# Designing a minibinder against a Bifidobacterium LuxR family regulator

The surface covered by the binder consists of a leucine-rich β-strand, the loops around it and the largely hydrophobic face of a nearby helix. It belongs to a LuxR family transcriptional regulator from Bifidobacterium.

Target sequence: MIGEHTPSLLLLDMSLEDIQGPSICRRIRRESSAFPVLAMTSFSLKLYAAKAKTAGAQGLVSKNVDEDLVQTVISVLRDGSMHGFESQQIAHIRIANEQTSIPQLTLREEEIINLCADEGLLDAEIADKLDISEATVRKHMQHVLQKLGARTSRQAVAIWLSPRSY

Starting minibinder, 88 residues: MNSASIEIQSDGTTYLVRVEKTDDENVYKVTLERGGKTYTFTLRDDGRDYELSIDDDGTVRLTPLEPFDDAPDAAAIAALFALAFFLN

Backbone model:
Amino acid sequence: MIGEHTPSLLLLDMSLEDIQGPSICRRIRRESSAFPVLAMTSFSLKLYAAKAKTAGAQGLVSKNVDEDLVQTVISVLRDGSMHGFESQQIAHIRIANEQTSIPQLTLREEEIINLCADEGLLDAEIADKLDISEATVRKHMQHVLQKLGARTSRQAVAIWLSPRSY
Amino acid sequence: MNSASIEIQSDGTTYLVRVEKTDDENVYKVTLERGGKTYTFTLRDDGRDYELSIDDDGTVRLTPLEPFDDAPDAAAIAALFALAFFLN
Repeated sequence: MIGEHTPSLLLLDMSLEDIQGPSICRRIRRESSAFPVLAMTSFSLKLYAAKAKTAGAQGLVSKNVDEDLVQTVISVLRDGSMHGFESQQIAHIRIANEQTSIPQLTLREEEIINLCADEGLLDAEIADKLDISEATVRKHMQHVLQKLGARTSRQAVAIWLSPRSY
Repeated sequence: MNSASIEIQSDGTTYLVRVEKTDDENVYKVTLERGGKTYTFTLRDDGRDYELSIDDDGTVRLTPLEPFDDAPDAAAIAALFALAFFLN
């Protein structure tokens, strides 16, 4: 209920436990360029950098409190974005203009592709972790492949985690 | 700018940290909102307050904030000190 007030910066958790984080960031950037979003994660920064960039974040940092977290927050407050990340305005324009061209994954589809991407799990391992059948996992992955225009799960992971434009 | 704020969204919980300068350049007014509660206190740089330091090897040391009824998570503490530094 704080969305009507404009903070100087939003620190947004994008961990696998909060699979809605990237969707929240994209929605904010679609609607506004008023403040920077700094994504944070308890997982690999290298793995999630592309996802954070594509979602329109101005930076990405580890969720652990250390010099990197504090310095990154200061840097984004001062400079607007980390090196390699889009400014608030550029991200807003890009995401606002592309909303209808990219199909959204369902929550279950996101869970499955994130498990594949982050932990390299096989279908059987994903099925066990989510307490569903292996056949159901394959069905969801087929929908992910179709929605992302990918021919393989490896290609889907690459598309899912990479920035759209170079 | 005399004040700045950070919103933190994690684990279905929203925190708001606001830091405002006062007439004393060593003193800041802090507001923390968490779980529908609002806490207001004064941050002082006089050896009794919480501080952020960075050791020679780059290790960040945080002296914990004095007494919230609930301990804030690490991100809220980092946000507090980043805002105080940014306003300086």

In the starting model, the binder's first strand pairs through backbone hydrogen bonds with the target segment from S8 to D13. The binder's helix lies against target M40, V65, L69, V73, I74 and L77. All structures and outcomes here come from computation, and none has been checked by experiment.

Mutations always refer to the binder. Each mutant is made from, and compared with, the best design so far, called the baseline.

## The binder's helix and the middle of its first strand

The mutant A78G+A82K+F86I alters the helix face where A78 rests on target L69, A82 on target V73 and F86 on target L77. It is a far poorer predicted binder, and no reliable complex emerges. Glycine can destabilize a helix, lysine brings charge to a nonpolar patch and isoleucine removes an aromatic ring, so any of them could be responsible.

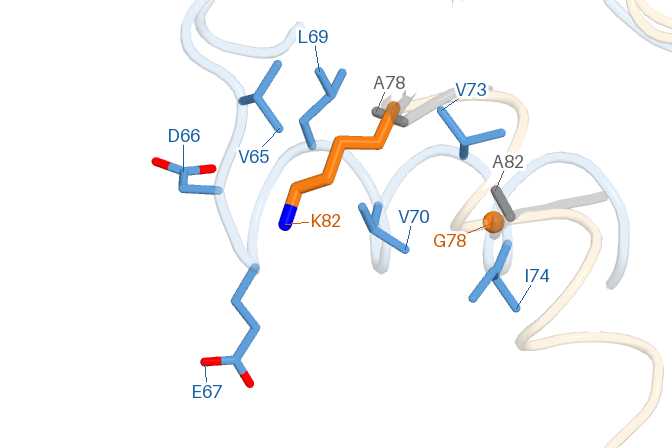
A78G and A82K laid onto the baseline pose near target L69, V70 and V73, with old side chains gray, new ones orange and target residues blue. Each close-up shows one of several predicted models, with close polar atoms joined by dashes; some don't hold up in repeat predictions, and the text doesn't count them.

I8K replaces a first-strand isoleucine that lies against target L11. The calculation strongly disfavors it and cannot place the binder with confidence. This single change suggests that position 8 needs a nonpolar side chain, since burying a charged amine beside leucine is costly.

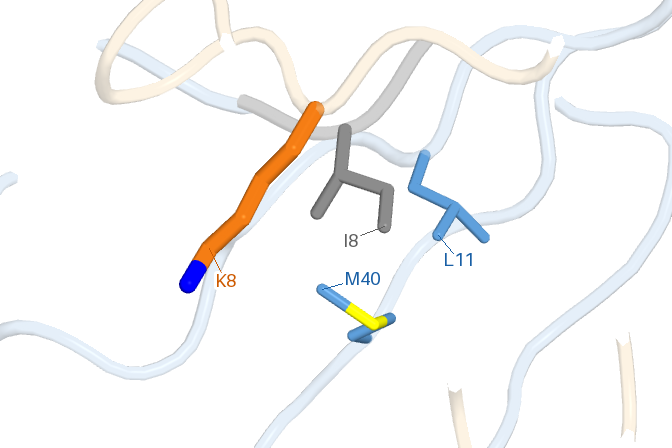
I8K with target L11 and M40.

In E7K+I8L+A74Y, binder E7 touches target P7 and L10 while pairing its backbone with target L9 and L11. Binder I8 meets target L11, and A74 in the helix meets target V65. The predicted loss is large, and the binding mode becomes uncertain. Charge reversal, altered branching and added bulk arrive together, so their effects cannot be separated.

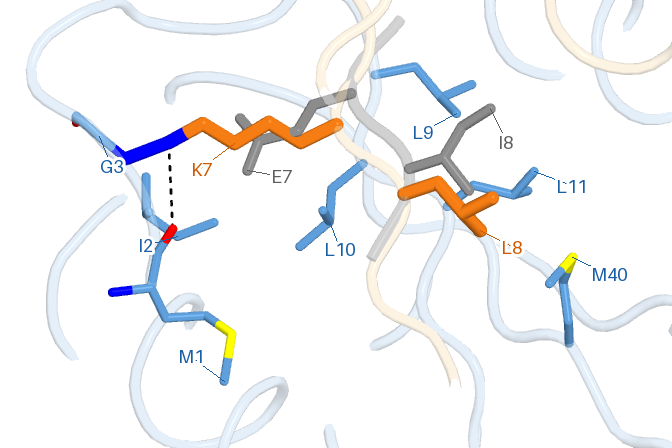
E7K and I8L near target L9, L10, L11 and M40.

L83H changes a helix residue that only grazes target L77. This mutant ranks much worse and has no dependable pose. So slight a contact hardly explains the result, although the leucine may support the binder's own fold in a way that the more polar histidine cannot.

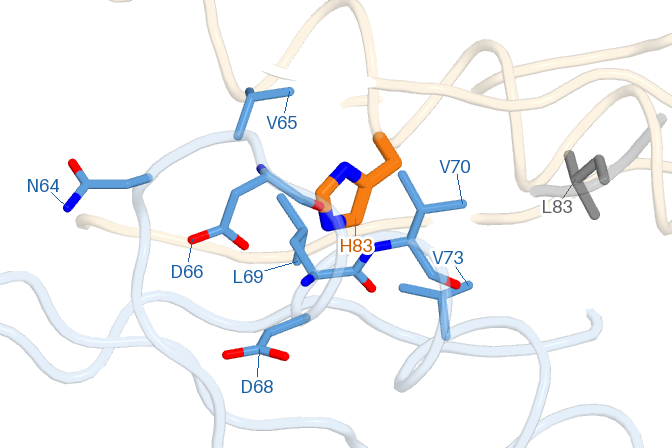
L83H laid onto the baseline pose near target V65, L69, V70 and V73.

## The paired strands and the positions around them

E7L exchanges the glutamate lying over target P7 and L10 for leucine. The modelled interface improves, and this mutant becomes the baseline. Binder L7 keeps both side-chain contacts and the backbone bonds to target L9 and L11, although binder Q9 no longer touches target L10. The likely advantage is chemical: leucine covers a nonpolar patch without forcing a carboxylate to shed water.

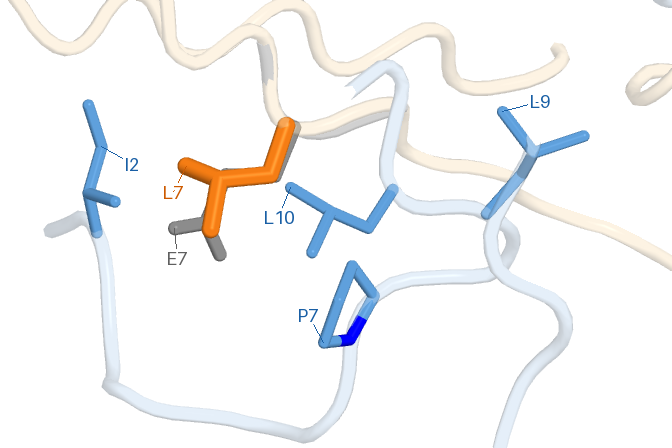
E7L with target I2, P7, L9 and L10.

G12I+R18E+D73Y involves residues with only marginal contacts: loop residue G12 with target D18, second-strand R18 with target H5, and loop residue D73 with target I74. The result is a large predicted loss. Binder Y73 now sits against target I74 and binder I77 reaches target V70, while E18 still brushes target H5. However, binder I12 finds no lasting partner, and binder S10 loses its hydrogen bond to target D13. Replacing the flexible glycine may distort the loop after the strand, though no mutant tests this alone.

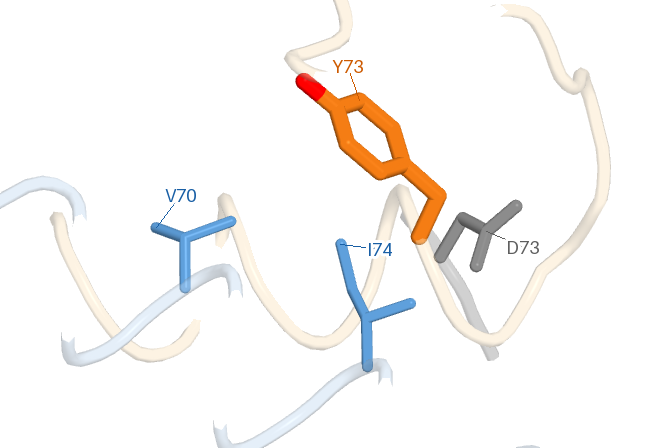
D73Y with target V70 and I74.

I6M substitutes methionine for the strand isoleucine resting on target L9. The modelled interface deteriorates sharply, even though M6 reaches target L11 and V73 as well as L9. The contacts do not account for this. Possibly the β-branched isoleucine steadies the strand better than a flexible methionine does.

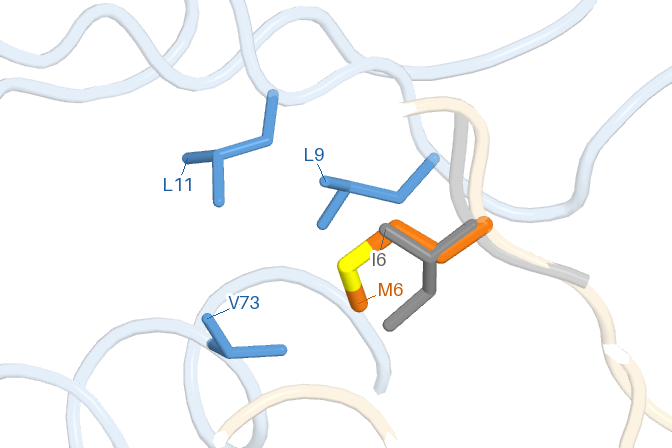
I6M with target L9, L11 and V73.

R18Q+I54M+L80V combines changes at R18, which skims target H5, at I54, a fifth-strand residue with no regular target partner, and at L80, a helix residue touching target V65, L69 and V70 in this baseline. The ranking is essentially unchanged, so the baseline stays. Binder V80 retains target L69 and V70 but gives up V65, and neither Q18 nor M54 engages the target consistently. The lost contacts appear dispensable, unless opposing effects cancel.

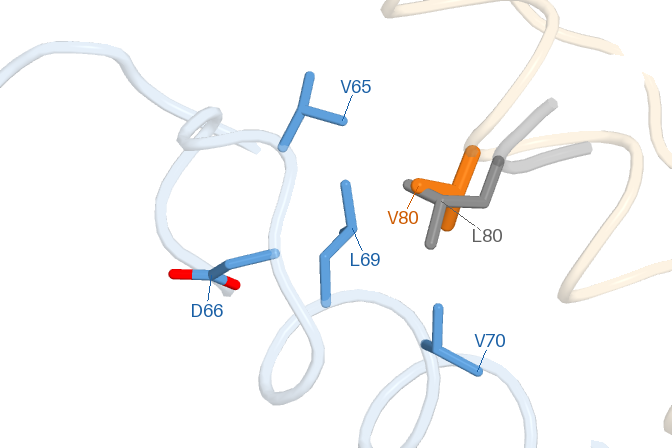
L80V with target V65, D66, L69 and V70.

S10P+T31V+D73L removes a strand serine that lies against target D13 and hydrogen-bonds to it and to target K63. Binder T31, in the third strand, has no persistent target contact, and D73 just reaches target I74. The mutant is heavily disfavored by the calculation, with no well-defined complex. Proline is a plausible cause, because it lacks both the hydroxyl and the backbone NH of serine, but the other mutations may contribute.

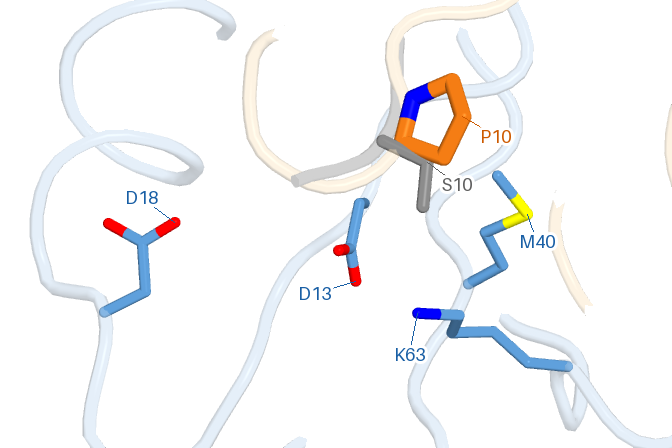
S10P with target D13, D18, M40 and K63.

I6F+Q9N+L65F changes I6, which meets target L9, and Q9, which lies on target L12 and pairs its backbone with target L11 and D13. Binder L65 is a loop residue without a stable target contact. This is a much poorer predicted binder, and its placement is unresolved. Phenylalanine may crowd position 6, and asparagine is less suited to strands than glutamine, but neither is tested separately.

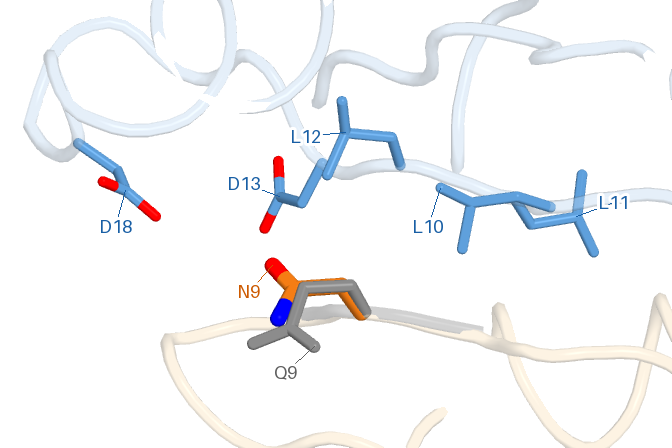
Q9N with target L10, L11, L12, D13 and D18.

## The helix flanks, outer loops and start of the strand

In the current baseline, fifth-strand L52 touches target V65, helix residue A76 touches target V73 and I74, and L80 touches target V65, L69 and V70. Mutating them together as L52R+A76L+L80I gives a predicted gain, and all three changes join E7L in the new baseline.

None of the new side chains keeps a steady hold on the target, and binder S5 loses its backbone bond to target L9, so these contacts do not explain the gain. The helix may settle differently, presenting A78 and A82 to the target as it does in the starting model. No individual mutation can be credited.

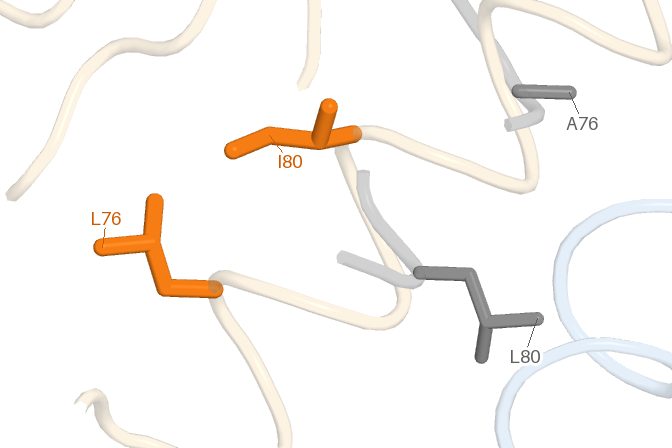
L80I and A76L, with the old binder laid onto the new pose and no target residue near enough to draw.

D69K reverses the charge of a loop residue that has no regular contact with the target. The calculation shows no clear preference, and the baseline is retained. Binder K69 also lacks a partner, which probably explains the tolerance. Binder D11 no longer lies near the similarly charged target E17, but with no evident benefit.

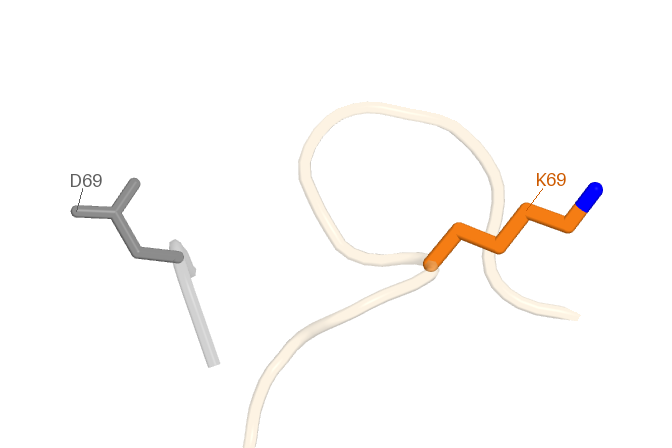
D69K, with the old binder laid onto the new pose and no target residue within drawing range.

S5R+I6L+A78L alters S5, which hydrogen-bonds with target S8, along with I6 on target L9 and A78 on target L69 and V70. It ranks far worse.

Yet many contacts appear. Binder R5 adds target H5, T6 and L9, L6 keeps target L9, and L78 extends to target V65. Salt bridges form from binder D11 to target K63 and from binder R61 to target E67, while binder A75 leaves target M40. A bulkier residue 78 may displace the helix, or the strand may again suffer from losing I6. Either way, added contacts do not ensure stronger predicted binding.

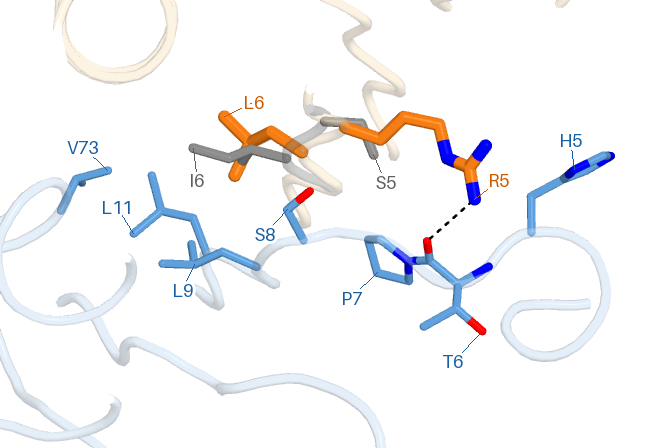
S5R and I6L near target H5, T6, S8 and L9.

D45F puts an aromatic ring in place of a loop aspartate that makes no sustained target contact. Predicted binding is about the same, and the mutation is not kept. Binder F45 finds no partner, while S5 regains its backbone bond to target L9 and D11 is no longer close to target E17. Hydrophobicity seems to offer little where there is no target surface to cover.

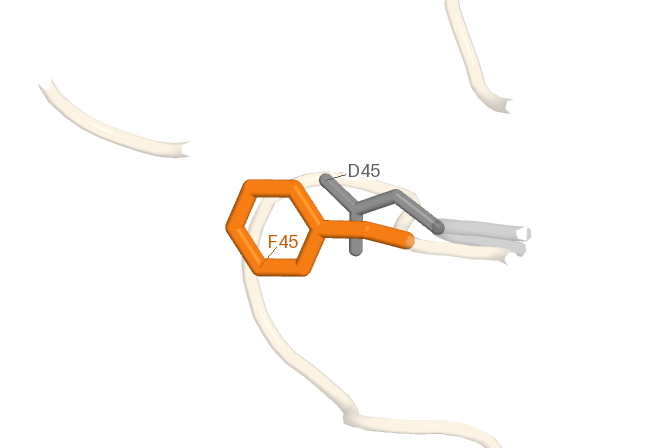
D45F, with no target residue close enough to show.

A4P changes an alanine at the start of the first strand that lightly touches target S8. A large predicted loss follows. Binder P4 makes the same faint contact, so the explanation probably lies elsewhere. Proline restricts the backbone and may disturb the strand just where pairing begins.

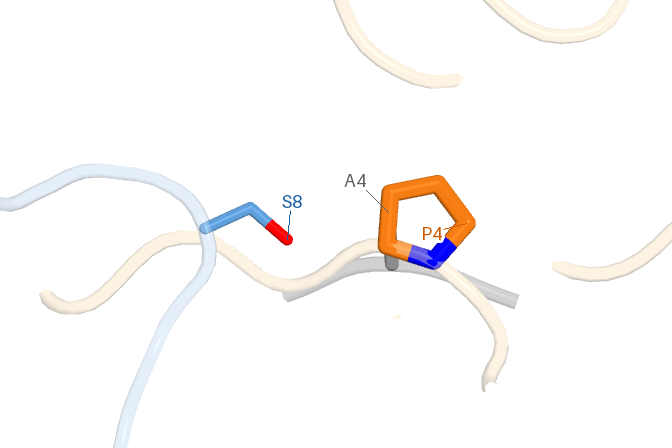
A4P with target S8.

## What the target wants from a binder

The best design carries E7L+L52R+A76L+L80I. It is a far better predicted binder than the starting design, and its interface is modelled with confidence.

Final sequence: MNSASILIQSDGTTYLVRVEKTDDENVYKVTLERGGKTYTFTLRDDGRDYERSIDDDGTVRLTPLEPFDDAPDAALIAAIFALAFFLN

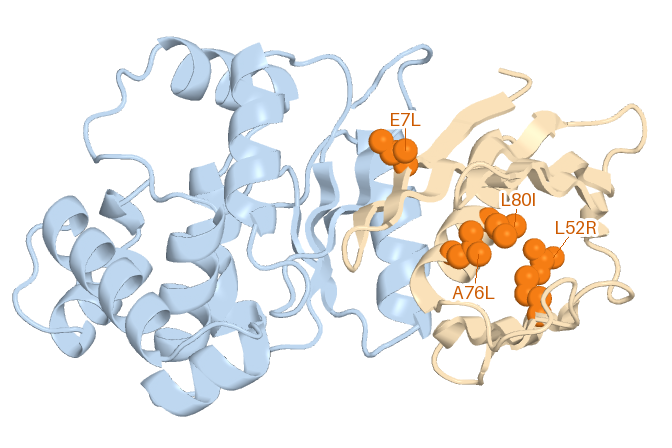
The final complex, with the target pale blue, the binder pale orange and side chains that differ from the start as orange spheres.

The predictions favor a regular binder strand paired with target S8 to D13, with backbone bonds from binder positions 5, 7 and 9. Its central side chains should be nonpolar: isoleucine at 6 against target L9, leucine at 7 over target P7 and L10, and isoleucine at 8 against target L11. At the more polar end, binder Q9 covers target L12 and S10 hydrogen-bonds to target D13.

On the helix, the favored design has small residues at 75, 78 and 82, facing target M40, L69, V70 and V73. Binder F85 and F86 then cover target I74, L77 and R78. The evidence here is weaker, since these positions are changed only in combinations or not at all. R52, L76 and I80 are favored as a set.

The calculations argue against lysine at binder position 8, methionine at 6, histidine at 83 and proline at 4, and less directly against proline at 10. The loop substitutions at 45 and 69 make little difference. Above all, the predictions reward an undisturbed strand pairing and side chains matched to the target's nonpolar surface.